# A nanobody against a helix-turn-helix protein

The target is a DNA-binding helix-turn-helix protein from Bacillota.

Target sequence: MKPMYVSINSEKTGANLKSLFKNNGYSVRDIQLVMGFENPQSIYKWLSGRSLPSLDNLVILSKVLHTTIEDILVIDGDVVFLFFIRNNLR

Starting nanobody, numbered sequentially along the chain: QVQLVESGGGLVQAEGSLRLSCLVSGDISSFNIMGWYRQAPGKQREFVARIIPFGITDYADSVRGRFTISKDNSKKTLYLQMGSLQPEDTAVYYCRLRGRSDYWGQGTQVTVSS

The predicted pose of the binder on its target:
């Protein structure tokens, strides 16, 4: 039996963020203003997958994008195991 | 399920003013984008003004300085104060609320006579 391996796919998460921005009608400039950033570099790093938003930034993003942190993040790993962990940690 | 009802349209002389209202049936979140769009006869619907989260406003260049968007969360109402109206502003004006879903009102006619 293989050990379980779970990681956040930063490139797919960035692509998902790009889609979420578009679907909610946000430009990068809009998100920059909403997040209170002086420049857009962190946002472009998120969208390209070069970095992930911090946890506090993910909280803000989940609110303004009308979704959950879990739905923003794209997880590489066993889908059945991830579902089981979520339900049993409650 | 959110419903949007515009009011306040009508006939006004050039250089006049009107205030449009958009009443929301349902909850307005501070995280919604609310805005106004307009459609003149024979033209595509175009952006006029919006409020995005945290009170940030954005205007089309054609209306900047003449129109003011605002909202009153206690009255669940979005406003568009339109000043220095010109015949080119004649259109059906639509309220929009974007959140988990995208909602449009039925529109209110604004006619500016010369």
């Amino acid at each position: 039996m293989k050990p379980m391996y779970v990681s956040i796919n930063s490139e797919k998460t960035g692509a998902n963020l790009k889609s979420l921005f578009k679907n909610n009608g946000y430009s990068v400039r809009d998100i920059q203003l909403v997040m209170g950033f002086e420049n857009p570099q962190s946002i472009y790093k998120w969208l390209s997958g070069r970095s992930l938003p911090s946890l506090d930034n993910l909280v803000i993003l989940s609110k303004v994008l009308h979704t959950t942190i879990e739905d923003i993040l794209v997880i590489d790993g066993d889908v059945v195991f991830l579902f089981f962990i979520r339900n049993n940690l409650r | 399920q959110v419903q949007l009802v515009e009011s306040g349209g009508g006939l006004v002389q050039a250089e006049g003013s009107l205030r449009l209202s958009c009443l929301v049936s349902g909850d307005i979140s501070s995280f919604n984008i609310m805005g106004w769009y307009r459609q003149a006869p024979g033209k595509q619907r175009e952006f006029v003004a919006r409020i995005i989260p945290f009170g940030i406003t954005d205007y089309a260049d054609s209306v900047r300085g003449r129109f003011t968007i605002s909202k009153d969360n206690s009255k669940k109402t979005l406003y568009l104060q339109m000043g220095s109206l010109q015949p080119e502003d004649t259109a059906v004006y639509y309220c929009r609320l974007r959140g988990r879903s995208d909602y449009w009102g039925q529109g209110t006619q604004v006619t500016v006579s010369s």

All structures here are computer models, and all effects on binding are predicted from them rather than measured.

## CDR3 and the CDR2 loop

The first variant swaps the nanobody's Arg98 to Ser. This CDR3 arginine hydrogen-bonds to the backbone of target Asn23. The swap is predicted to weaken binding, so the starting design remains the baseline. Serine only grazes target His66 and is probably too short to reach the old partner.

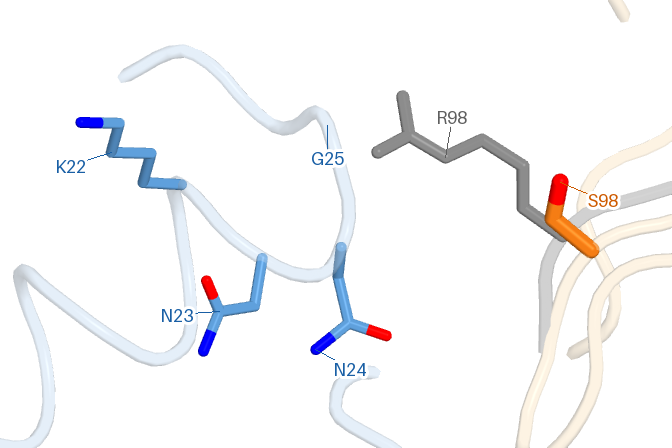
Arg98 to Ser near target Lys22, Asn23, Asn24 and Gly25, with the old side chain gray, the new one orange and the target blue. These views use one predicted model apiece and draw its polar contacts as dashes; a bond that most other predictions lack is treated as absent in the text.

In CDR2, Phe54 rests against target Val34. Swapping Phe54 to Ala is strongly disfavored by the calculation. No reliable pose emerges, which suggests that a methyl group offers too little hydrophobic surface here.

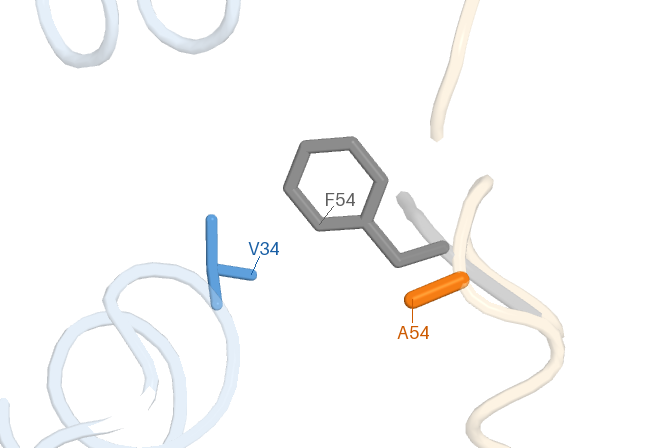
Phe54 to Ala, overlaid on the earlier pose beside target Val34.

Nearby, Ile52 packs against target Asp30 and Val34. Changing Ile52 to Arg is predicted to impair binding severely. The model cannot place this variant with confidence. Although arginine might pair with Asp30, a long, charged side chain probably fits poorly beside the valine.

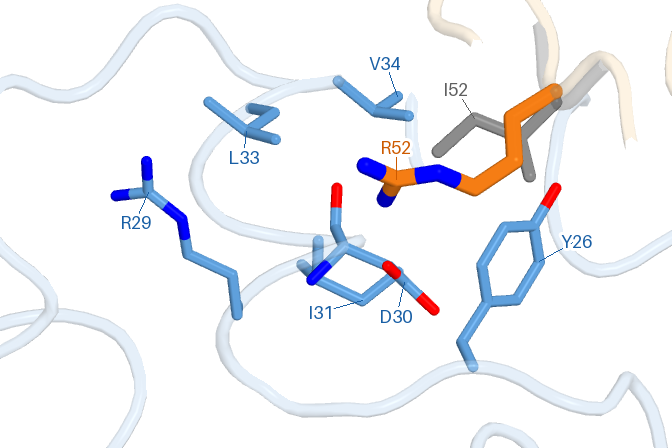
Ile52 to Arg, overlaid on the earlier pose among target Tyr26, Arg29, Asp30, Ile31, Leu33 and Val34.

The next variant takes Phe54 to Leu, again replacing the ring that lies on target Val34. Predicted binding weakens, though less than with alanine. Leucine still touches Val34, but the nanobody's Pro53 loses target Tyr26. Hydrophobicity apparently does part of the job, with the ring's size or shape doing the rest.

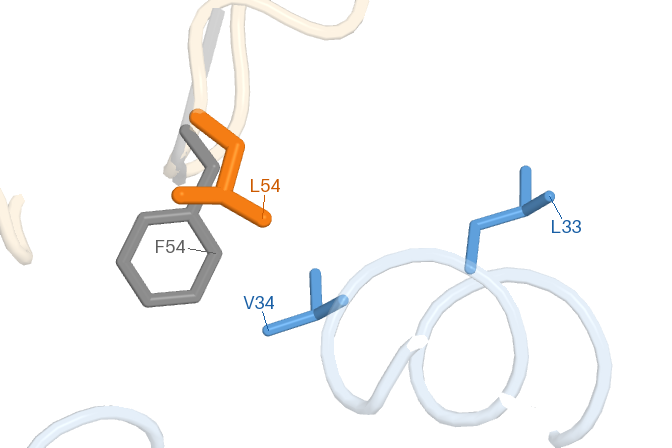
Phe54 to Leu beside target Leu33 and Val34.

Back in CDR3, Gly99 only brushes target Asn24 and His66. Swapping Gly99 to His leaves predicted binding essentially unchanged, and the baseline keeps glycine. His99 and its neighbor Arg100 now pack against target His66, and the nanobody's Ile33 reaches target Gly25, while Arg50 loses its hydrogen bond to the Gly25 backbone. The gains and the loss may cancel.

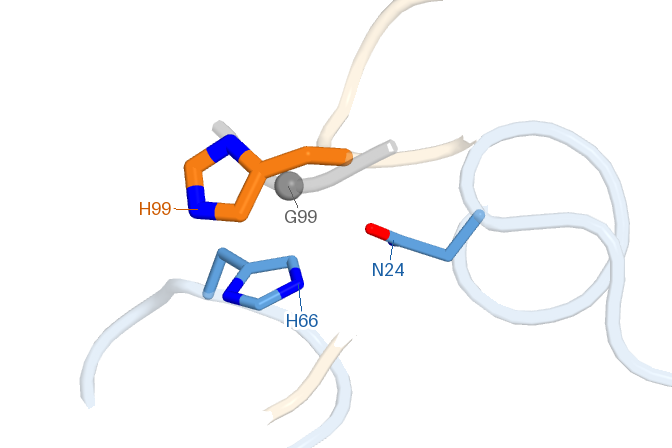
Gly99 to His near target Asn24 and His66.

Ile52 to Lys again replaces the side chain lying against target Asp30 and Val34. The calculation disfavors it heavily. As with arginine, there is no trustworthy pose, so the nearby aspartate does not seem to make this a good home for a positive charge.

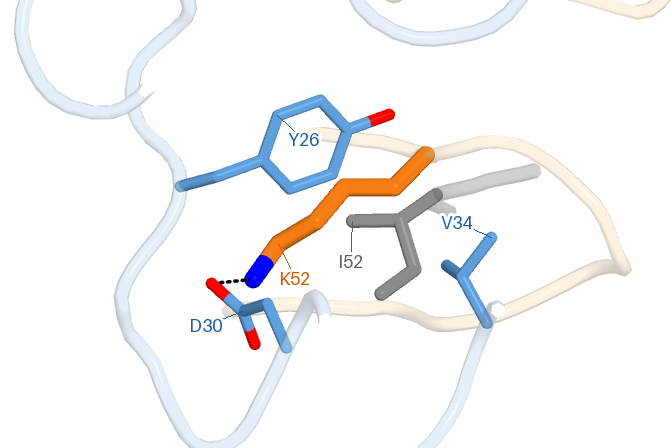
Ile52 to Lys near target Tyr26, Asp30 and Val34.

Arg98 to Gly removes the side chain that hydrogen-bonds to the backbone of target Asn23. This is predicted to impair binding. Glycine makes no lasting contact, and the nanobody shifts: its Phe31 leaves target Lys63, Val64 and His66, while its Asn32 engages Asn24, Tyr26 and His66. Together with serine, this suggests that position 98 needs reach.

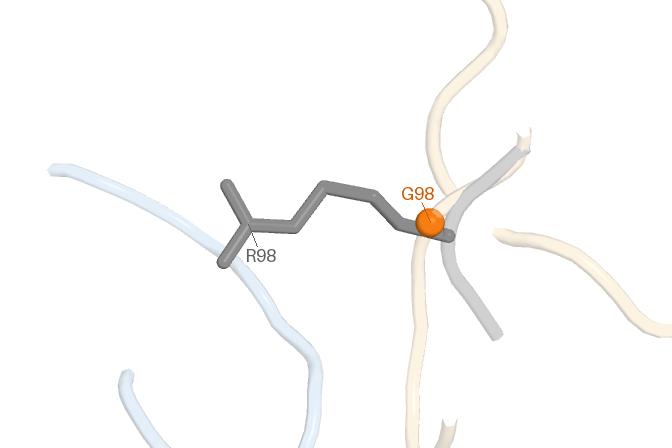
Arg98 to Gly, with the old binder overlaid on the new pose and no target residue close enough to draw.

## The basic residues facing target Asp30 and Gly25

In CDR2, Arg50 forms a salt bridge with target Asp30 and a hydrogen bond to the backbone of target Gly25. Swapping Arg50 to Lys is predicted to strengthen binding, and this variant becomes the baseline. Lysine keeps only the salt bridge. The smaller charged group may fit more easily, but the contacts alone do not explain the gain.

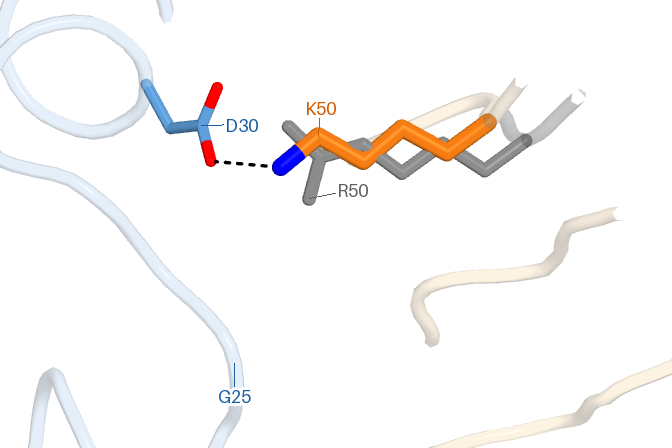
Arg50 to Lys beside target Gly25 and Asp30.

In this baseline, Arg98 packs against target Gly25. Changing Arg98 to Lys is favored by the calculation, so both lysines are carried forward. Lys98 keeps that packing and adds a hydrogen bond to the Gly25 backbone. Unlike serine or glycine, it is long and positively charged, and its flexible tip probably reaches a backbone carbonyl comfortably.

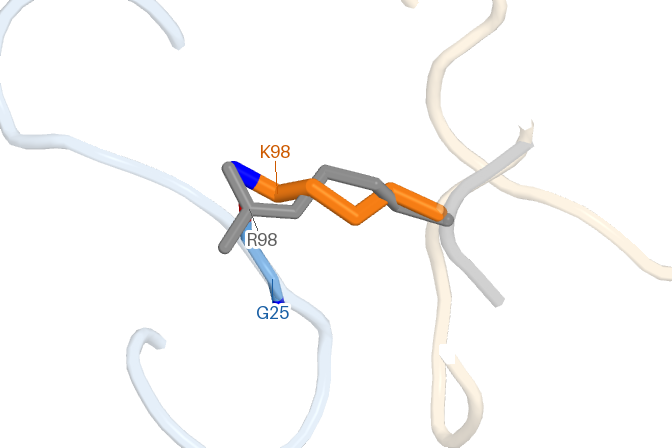
Arg98 to Lys near target Gly25, with the old binder overlaid on the new pose.

## CDR1 and the neighboring loops

In CDR1, Ile33 packs against target Tyr26. Swapping Ile33 to Gly is predicted to weaken binding greatly. Glycine holds no steady contact, and CDR2 suffers too: Pro53 loses target Val34 and Val64, and Phe54 loses target Ile60. The isoleucine may help seat the adjacent loop.

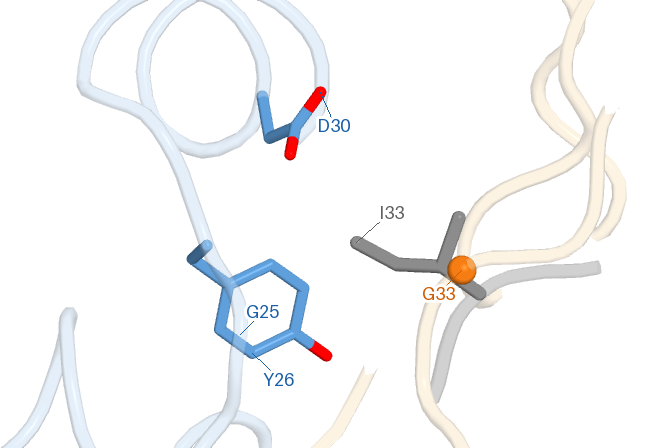
Ile33 to Gly near target Gly25, Tyr26 and Asp30.

Ile33 to Arg puts a charged side chain in place of the one touching target Tyr26. The calculation strongly disfavors this variant. Arginine packs against target Asp30 and forms a salt bridge with it, but leaves Tyr26, and the same CDR2 contacts disappear as with glycine. A new ion pair apparently cannot repay the lost packing.

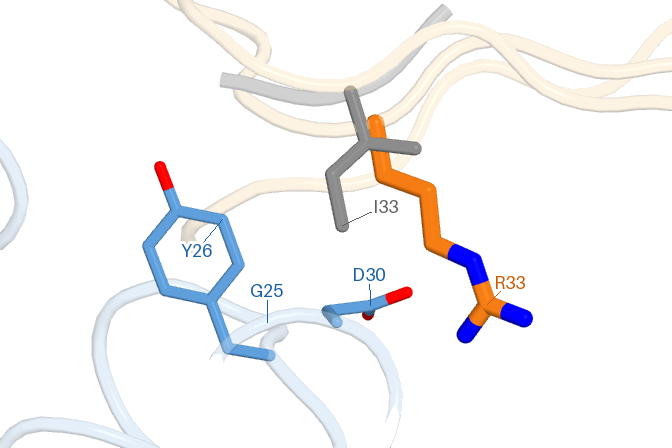
Ile33 to Arg near target Gly25, Tyr26 and Asp30.

Gly99 now lightly touches target Asn23, Asn24 and Gly25. With Gly99 to Ser, predicted binding weakens. Serine merely skims Asn23, Asn24 and His66. The nanobody's Phe31 regains target Lys63, Val64 and His66, while its Asn32 loses hydrogen bonds to Asn24 and Tyr26. That trade may be costly. Since histidine was tolerated in the earlier baseline, simple crowding is an unlikely explanation.

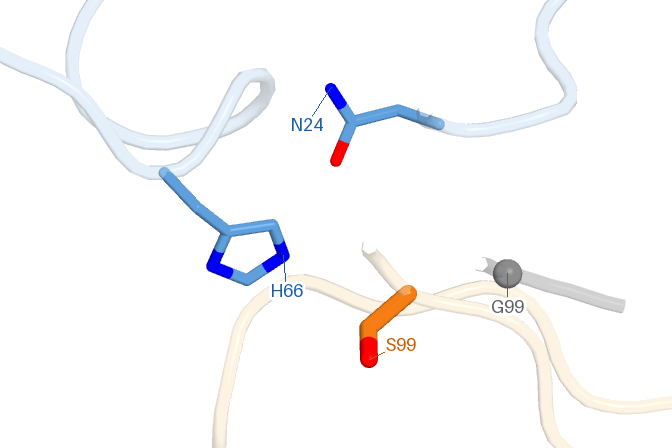
Gly99 to Ser near target Asn24 and His66.

Ile33 to Gln replaces the residue on target Tyr26 with a neutral, polar one. Binding is predicted to suffer, though less than with glycine or arginine. Glutamine keeps the Tyr26 contact and hydrogen-bonds to the backbone of target Gly25. However, the nanobody's Asn32 loses hydrogen bonds to target Asn24 and His66, and Pro53 loses target Val64. Staying on the tyrosine probably limits the damage.

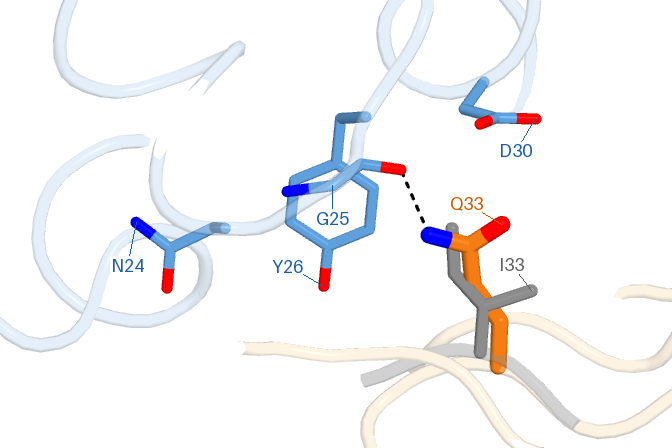
Ile33 to Gln among target Asn24, Gly25, Tyr26 and Asp30.

In CDR2, Ile52 now packs against target Asp30, Leu33 and Val34. Swapping Ile52 to Tyr is predicted to impair binding severely. Tyrosine keeps all three contacts and hydrogen-bonds to Asp30, yet Pro53 loses target Tyr26 and Phe54 loses target Ile60. Even relief of a like-charge approach between framework Arg64 and target Arg29 does not compensate. All three replacements at 52 are longer and more polar than isoleucine, suggesting a snug, nonpolar site.

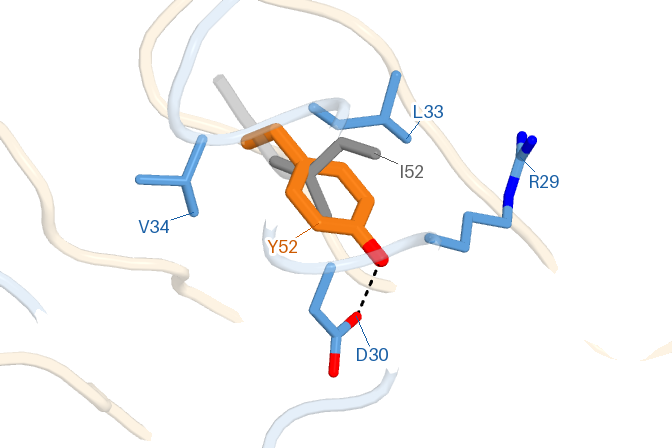
Ile52 to Tyr near target Arg29, Asp30, Leu33 and Val34, with the old binder overlaid on the new pose.

In CDR1, Asn32 hydrogen-bonds to target Asn24 (backbone and side chain), Tyr26 and His66, and packs against Tyr26. Changing Asn32 to Gly is heavily disfavored by the calculation. Glycine retains only a faint touch on Tyr26, and Lys98 loses its bond to the target Gly25 backbone. Emptying this well-connected position probably explains the drop.

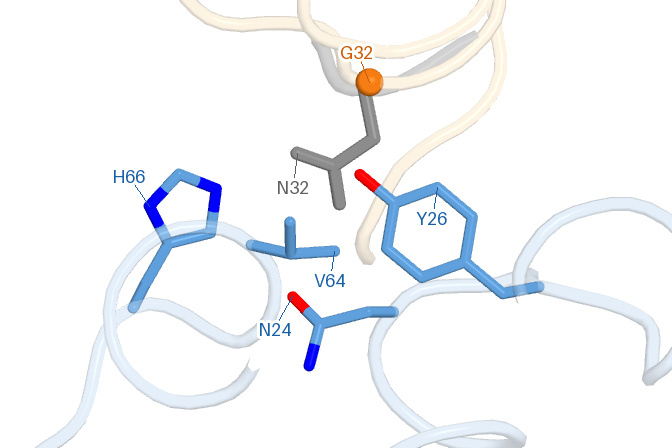
Asn32 to Gly among target Asn24, Tyr26, Val64 and His66.

Asn32 to Trp replaces the same amide, bonded to target Asn24, Tyr26 and His66, with a large ring. The swap is predicted to improve binding and joins the baseline. Tryptophan keeps the hydrogen bond to the Asn24 backbone and packs against all three residues. Ile33 gains target Gly25, and Lys98 moves its backbone bond from Gly25 to Asn23. Against this, Pro53 loses target Val64, and the nanobody's Asp58 approaches the like-charged target Asp30. The broad indole surface probably outweighs these costs and the lost hydrogen bonds.

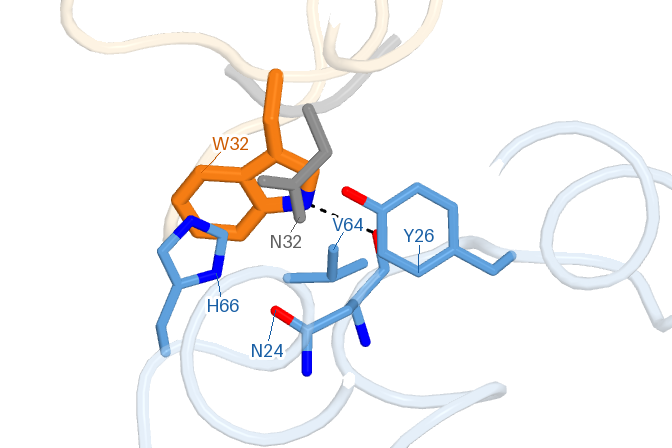
Asn32 to Trp among target Asn24, Tyr26, Val64 and His66.

## What this target wants from a binder

The best design combines Arg50 to Lys, Arg98 to Lys and Asn32 to Trp. Its modelled interface is confident, and it is predicted to bind far better than the starting nanobody.

Final sequence: QVQLVESGGGLVQAEGSLRLSCLVSGDISSFWIMGWYRQAPGKQREFVAKIIPFGITDYADSVRGRFTISKDNSKKTLYLQMGSLQPEDTAVYYCRLKGRSDYWGQGTQVTVSS

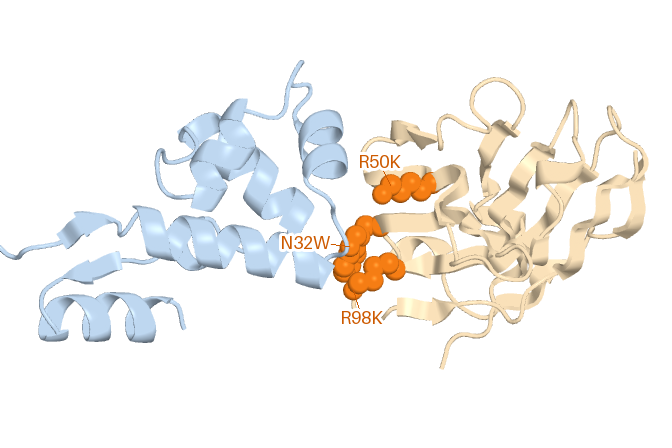
The final complex, with the target pale blue, the binder pale orange and the side chains that differ from the start as orange spheres.

Along the target's loops, the predictions favor a large aromatic hydrogen-bond donor at nanobody position 32, covering Asn24, Tyr26 and His66. Beside it, they favor isoleucine at 33, against target Gly25 and Tyr26, and lysine at 98, reaching the target backbone around Asn23 to Gly25.

On the helix bearing target Asp30, Leu33 and Val34, they favor a lysine at 50 paired with Asp30, a compact hydrophobic residue at 52 and phenylalanine at 54. The nanobody's Pro53 and Ile56 add packing, and its Asp58 forms a salt bridge with target Arg29, although none of these three was varied.

The calculations argue against tiny side chains at 32, 33, 54 and 98, long polar or charged ones at 33 and 52, and serine at 99. An extra hydrogen bond or salt bridge is not enough when the surrounding packing is lost.